The binder covers a mostly helical surface of an HPt domain-containing protein from Aliivibrio, where a run of acidic side chains borders a patch of leucines and other hydrophobic residues. The binder is a nanobody, numbered sequentially along its chain rather than by an antibody scheme. All structures and binding effects here are computed, and only experiments could confirm them.

Target: MINIEMLDDMFGGDKEITQQLFELYLEENATTGDIILTQYESNDLSALFHTSHTLSGALGNLCEMDILPKIKEIEAAAKTENTPNKETIDTVIEGLNKIKEQMRNHLSS

Starting nanobody: QLQLVESGGGLVQAGGSMRLSCAASRNIGLDNVGWHRQAPGKQRELVAKIRRGTITYADSVKGRFTISRDNTKNTVYLQMNSLKVEDTAVYYCAAIDHRTVQAYWGQGTQVTVSS

Predicted complex (target, then binder):
Amino acid sequence: MINIEMLDDMFGGDKEITQQLFELYLEENATTGDIILTQYESNDLSALFHTSHTLSGALGNLCEMDILPKIKEIEAAAKTENTPNKETIDTVIEGLNKIKEQMRNHLSS
Amino acid sequence: QLQLVESGGGLVQAGGSMRLSCAASRNIGLDNVGWHRQAPGKQRELVAKIRRGTITYADSVKGRFTISRDNTKNTVYLQMNSLKVEDTAVYYCAAIDHRTVQAYWGQGTQVTVSS
Repeated sequence: MINIEMLDDMFGGDKEITQQLFELYLEENATTGDIILTQYESNDLSALFHTSHTLSGALGNLCEMDILPKIKEIEAAAKTENTPNKETIDTVIEGLNKIKEQMRNHLSS
Repeated sequence: QLQLVESGGGLVQAGGSMRLSCAASRNIGLDNVGWHRQAPGKQRELVAKIRRGTITYADSVKGRFTISRDNTKNTVYLQMNSLKVEDTAVYYCAAIDHRTVQAYWGQGTQVTVSS
């Protein structure tokens, strides 16, 4: 989950910046969970590494703290040409859906 | 890493004009940039933004302010015309790097509009 209070505090309480970051994240990552699943099912470890690396960076910048360690597990496994644990993949995909809903709810409030 | 530096602020009489500049320390593509301001005792608010070619203005500045950019100079501008005392604020430049989903701020520049 995104720590929205921490993120707002980083920007001096300017909620417009948090809103713009969420809009940008959703534009870039609305389907990233589906992409990860496809890469995992096709055993495309090179693509999975690059997707998880980019995603880890973005969520790190957004103060996400719950699923980020699991994304880094996927990244680390793929980097060394090992298939990640399916439970870790499923946990990340579920977490990405919850983050997407968190952001959409924040933007509609 | 990335630094934004505002300039061009100062004292101006009501009805006057002023142009603010914001120089970026490296080329990040200026697709997601904006100007915000914070008046004494108020929260920071959006003044103008460019987002992938679409320009948005706060209602209070429409028709008076113009945001623009020069990507060859990595610079964002805010032309402020018909200035009012209520435009008095610290003006901040902001940029968002779409590749890293990361926001950057400048240090701010003071604009003071006297009656």

At the start, CDR2 residues K49, R51 and R52 form salt bridges with target glutamates, CDR3 lies across the hydrophobic patch, and framework residues meet target D14, E16 and I17. Each step modifies the running best, initially this design.

The first change, I96W, is computed to be strongly unfavorable. The CDR3 isoleucine sits against target Q20 and L21, whereas the tryptophan variant cannot be placed reliably. The indole is probably too bulky for this spot.

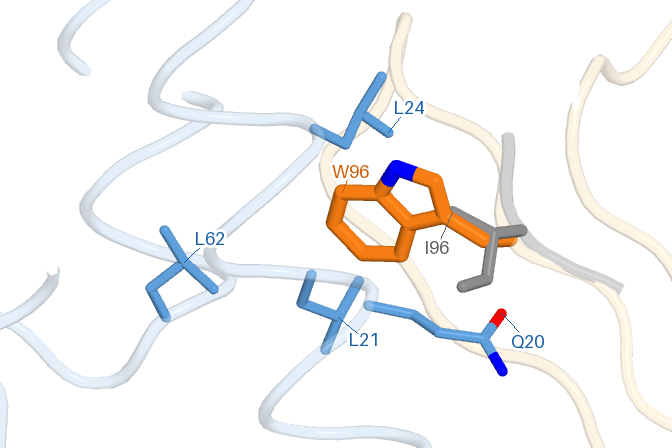
I96W laid onto the earlier pose near target Q20, L21 and L24, with the old side chain gray, the new one orange and target residues blue. Each close-up shows one of several predicted models, with close polar atoms joined by dashes; some don't hold up in repeat predictions, and the text doesn't count them.

R51M, in CDR2, gives a poorer predicted binder. Arginine pairs with target E23 and E27, and neutral methionine cannot make those salt bridges. The variant's pose is uncertain, but the lost charge is a likely cause.

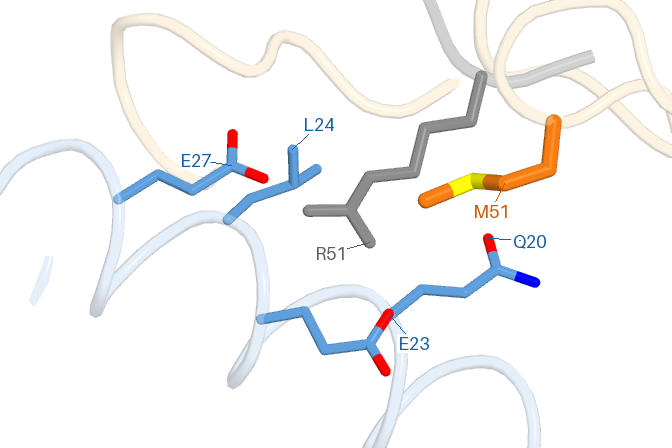
R51M beside target E23, L24 and E27.

Next door, R52Y is computed to be highly unfavorable. This arginine bridges to target E27 and E28, and with tyrosine no dependable binding mode emerges. An uncharged ring seems a poor partner for two carboxylates.

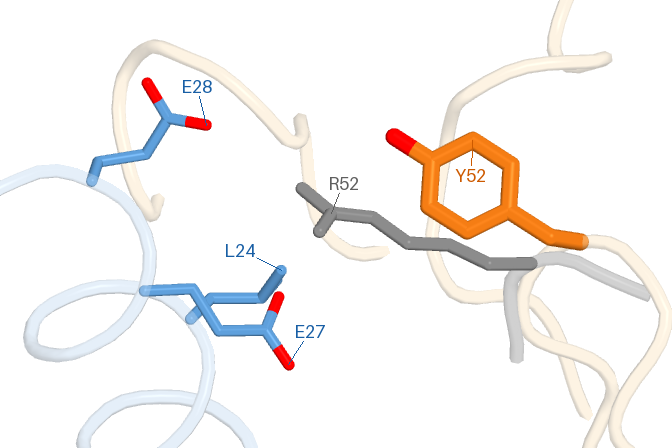
R52Y with target L24, E27 and E28.

With R51L, the nanobody is a poorer predicted binder. Leucine rests against target E23 and L24, while binder N32 and I96 gain contact with L24, and binder R52 packs against E27. The added packing apparently cannot repay the lost salt bridges to E23 and E27.

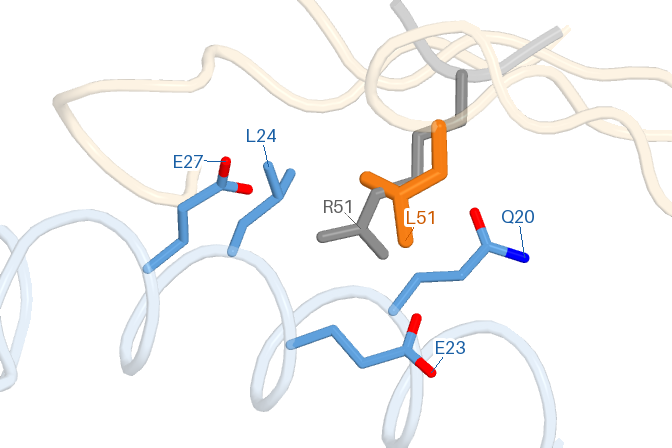
R51L among target Q20, E23, L24 and E27.

H98Y, in CDR3, is computed to be unfavorable. Both rings lean on target L24, so the contacts do not explain the difference.

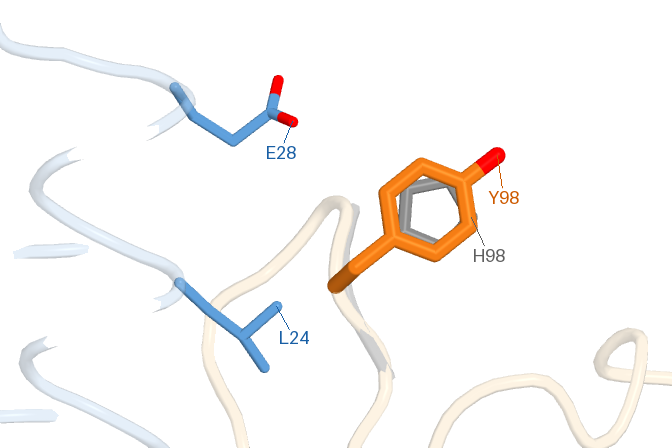
H98Y next to target L24 and E28.

The combination I96Q/H98Y/A103L makes a much poorer predicted binder. The original residues cover target F11, Q20, L21 and L24, and the variant has no trustworthy placement. A polar amide at 96 and a larger side chain at 103 might both disturb that packing, but their effects cannot be separated from each other or from H98Y.

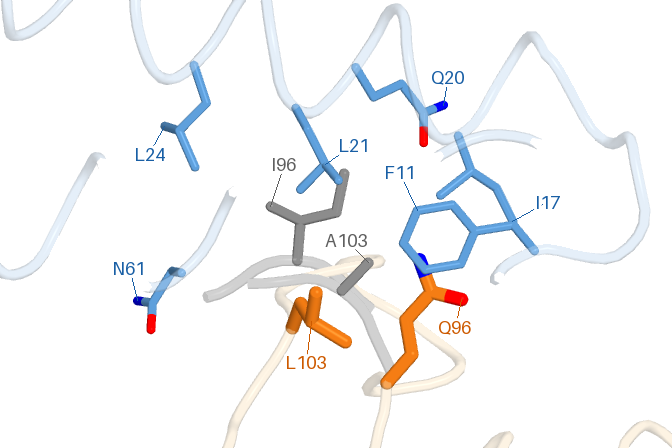
A103L and I96Q near target F11, Q20 and L21.

I96R/T100N/A103L is computed to be very unfavorable. Binder I96 and A103 share target L21, and T100 makes a backbone hydrogen bond with target N61; what their replacements touch is unresolved. Putting a charge against a leucine could be costly, though any of the three changes may contribute.

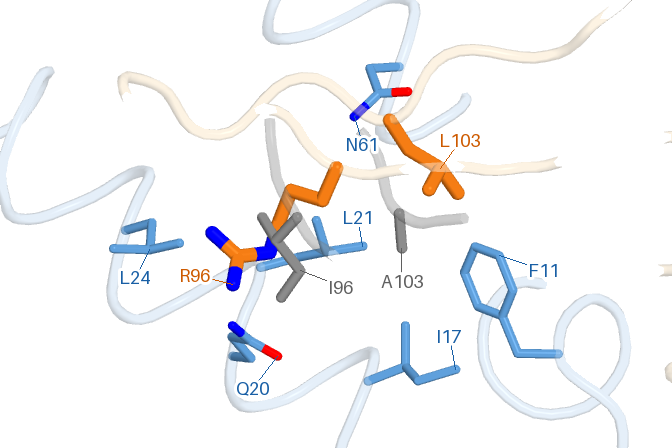
A103L and I96R facing target F11, Q20 and L21.

K49N/V101N/A103L yields a far poorer predicted binder. It removes the charge paired with target E16 and puts an amide where valine meets target A58 and L62, leaving no convincing pose. Either loss could matter, and although A103L recurs in these three combinations, none isolates it.

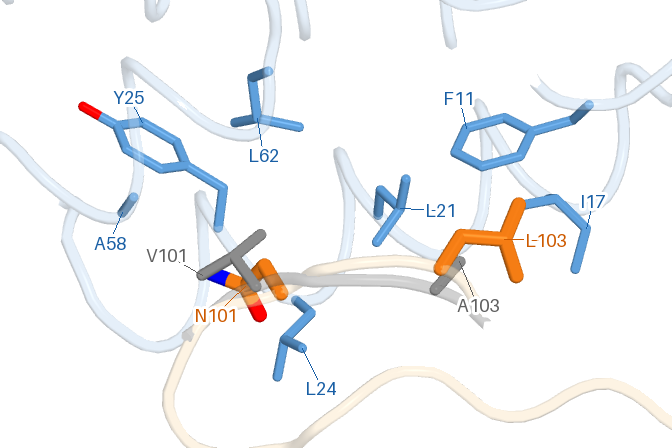
V101N and A103L laid onto the earlier pose, with target F11, L21, A58 and L62.

R52K is computed to be roughly neutral and is not carried forward. Lysine keeps the salt bridge to target E27 but drops the one to E28. Set beside the tyrosine result, this suggests that positive charge matters more here than arginine's particular shape.

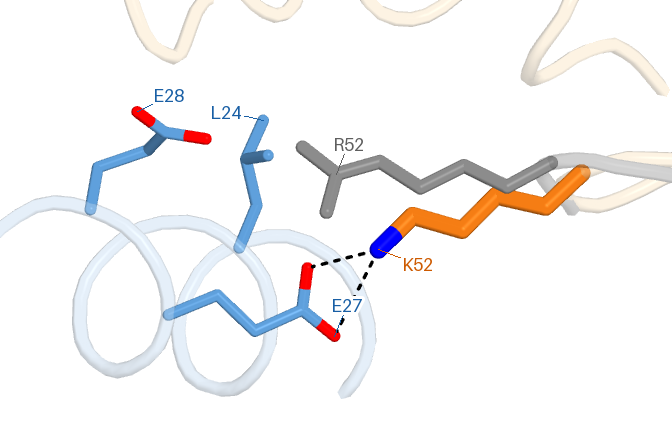
R52K alongside target E27 and E28.

A103P produces a much poorer predicted binder. Alanine tucks against target F11 and L21, while the proline variant's position on the target is unclear. Proline restricts the backbone and removes an amide hydrogen, which may distort the end of CDR3.

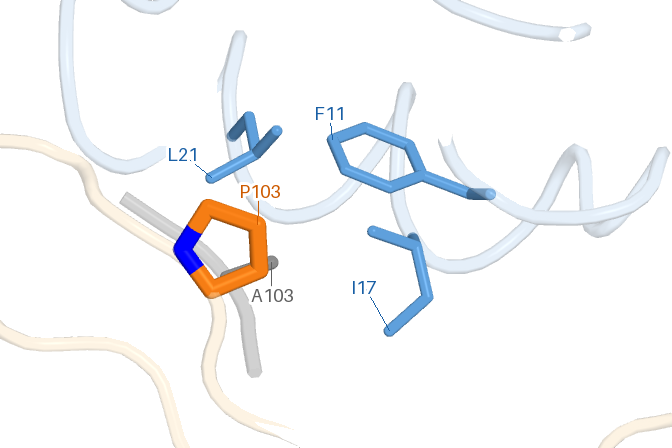
A103P by target F11, I17 and L21.

V101M is computed to be strongly favorable and becomes the running best. Valine reaches only target A58 and L62; methionine keeps both and extends to L24, Y25 and E28. Its long, flexible side chain plausibly fills space between the helices that valine leaves empty. Binder N32 and I96 also pick up target L24, while Q102 loosens from target N61 and A103 from L21.

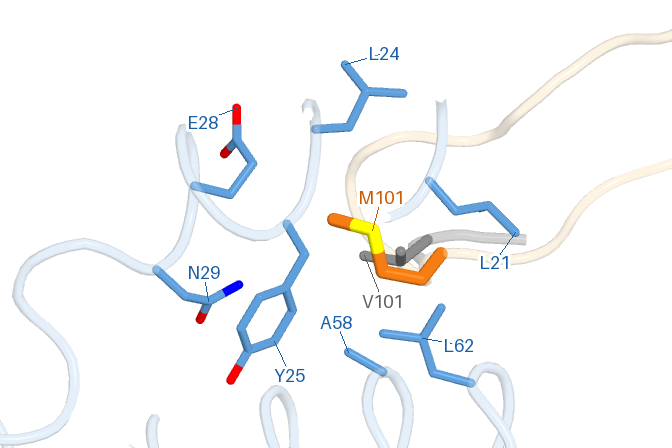
V101M amid target L24, Y25, E28, A58 and L62.

On the M101 background, I28V/N32L/Q102E is a far poorer predicted binder. In CDR1, position 28 has no persistent contact either way, and position 32 moves from target L24 to Q20. Position 102 still only grazes target N61. Binder H36 and K49 both lose target E16, which may contribute, but no single change can be blamed.

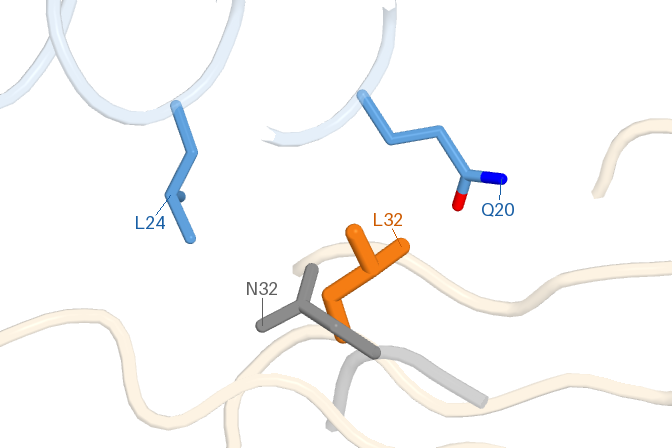
N32L with target Q20 and L24.

Q102E alone leaves predicted binding essentially unchanged. Glutamate settles against target N61, which glutamine only brushes, but the running best stays as it is. The previous loss therefore probably involves the CDR1 changes, alone or in combination with this one.

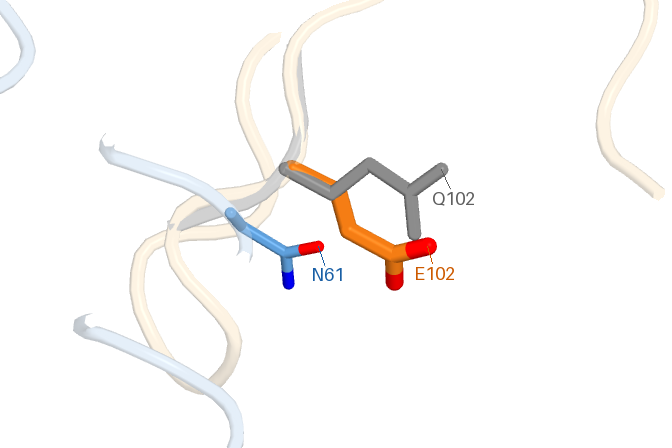
Q102E beside target N61.

The computed effect of N32M is about neutral, and it is not kept. Methionine retains target L24 and adds Q20. Binder K49 switches from target E16 to E23 and R51 gains L24 and E28, while framework H36 and R44 lose packing with target E16 and D14. The gains and losses seem to cancel.

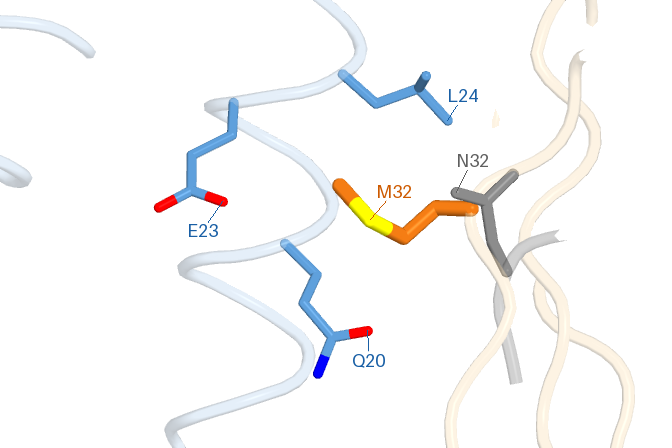
N32M near target Q20, E23 and L24.

R51T is computed to be unfavorable. In place of salt bridges to target E23 and E27, threonine offers only a glancing contact with Q20. A small polar residue thus joins two hydrophobic ones in falling short, pointing to a need for arginine's charge and reach.

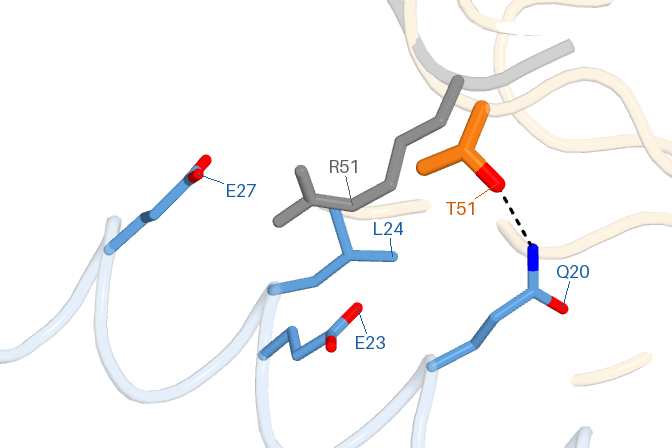
R51T opposite target Q20, E23 and E27.

K49E/R51Y/Q102N results in a much poorer predicted binder. The partners of target E16, E23 and E27 are gone, and the complex cannot be modelled with confidence. Since Q102 hardly meets target N61, the likelier cause is the loss of two positive charges and the arrival of a negative one beside an acidic helix.

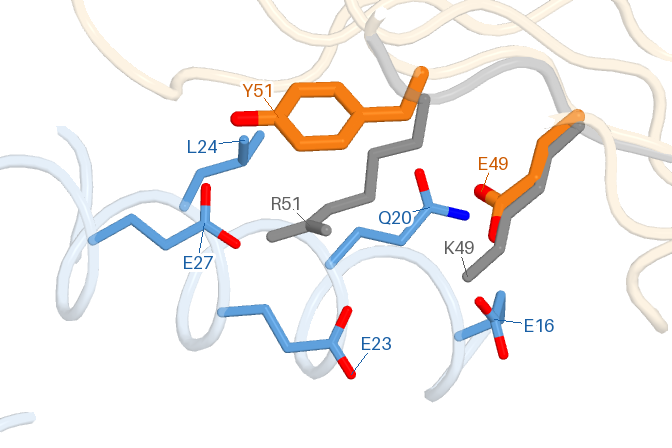
R51Y and K49E along target E16, E23 and E27.

N32L/I55T/A103V gives a better predicted binder, and all three changes join M101 in the running best. L32 adds target Q20 to its L24 contact, V103 adds L21 to F11, and position 55 in CDR2 makes no lasting contact before or after. Binder K49 gains a salt bridge to target E23, and R51 gains one to E28 plus packing with L24. In the framework, H36 loses target D14 and E16, and R44 its packing with D14. Fuller hydrophobic coverage is a reasonable explanation, but the credit belongs to the set, especially as N32L also appeared in an unfavorable combination.

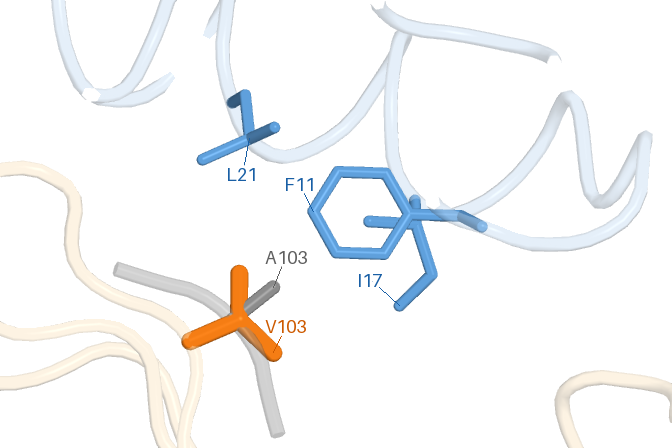
A103V against target F11, I17 and L21.

On this new background, Q102E is computed to be about neutral and is left out. A marginal contact with target N61 becomes a hydrogen bond, perhaps worth little more than the bonds to water that it replaces.

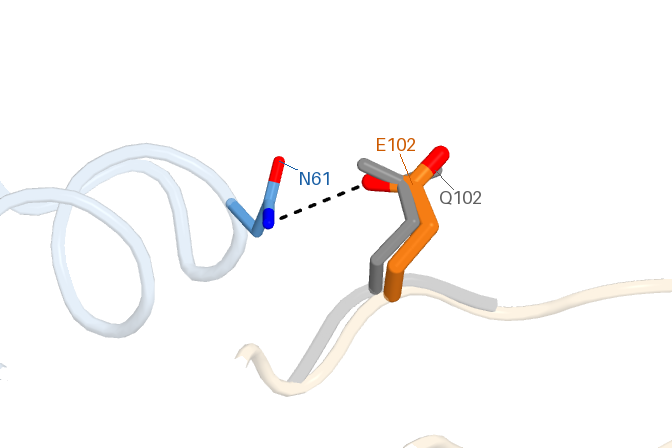
Q102E and target N61.

L32I/K49H/R51S is a far poorer predicted binder. Isoleucine preserves the contacts with target Q20 and L24. Histidine keeps Q20 but loses the E23 salt bridge, and serine gives up L24, E27 and E28. Binder R52 takes up target E27, apparently too little to offset the missing charges, though the three changes are not separated here.

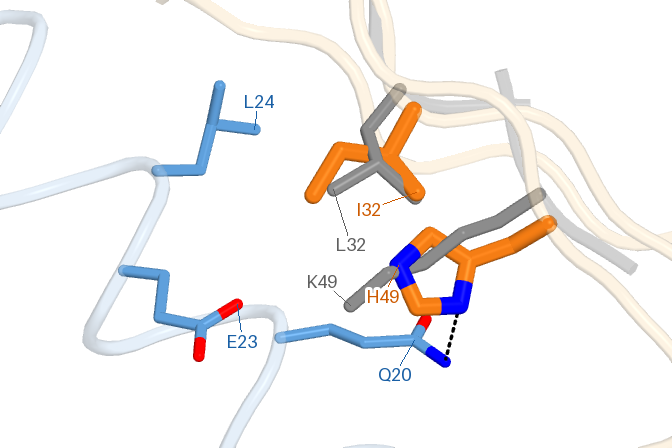
L32I and K49H near target Q20, E23 and L24.

The best design overall is N32L/I55T/V101M/A103V, a far better predicted binder than the start, with a confidently modelled interface.

Its sequence: QLQLVESGGGLVQAGGSMRLSCAASRNIGLDLVGWHRQAPGKQRELVAKIRRGTTTYADSVKGRFTISRDNTKNTVYLQMNSLKVEDTAVYYCAAIDHRTMQVYWGQGTQVTVSS

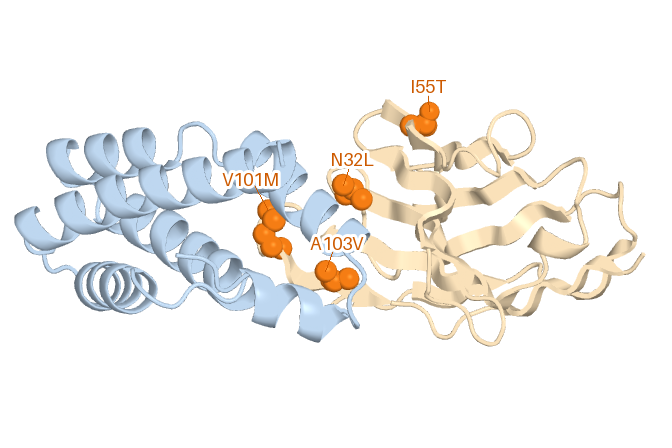
The whole final complex, with the target pale blue, the binder pale orange and side chains that differ from the start as orange spheres.

Against this target, the predictions favor a fitted hydrophobic center flanked by positive charge. The clearest gain comes from methionine at binder position 101, spanning target L24, Y25, A58 and L62. Around it, moderate aliphatic side chains suit the surface: I96 on target Q20, L21 and L24 and, supported only as a set with T55, L32 on Q20 and L24 and V103 on F11 and L21. Histidine is preferred to tyrosine at 98, the T100 backbone holds target N61, and framework H36 and W105 cover target I17.

Binder positions 49, 51 and 52 are best kept basic to meet target E23, E27 and E28, with arginine at 51 and either arginine or lysine at 52; the evidence for K49 comes only from combined changes. Glutamate at 102 brings no clear computed gain. The predictions argue against neutralizing or reversing the CDR2 charges, against tryptophan at 96 or proline at 103 and, less certainly, against polar residues at 96 and 101 or leucine at 103.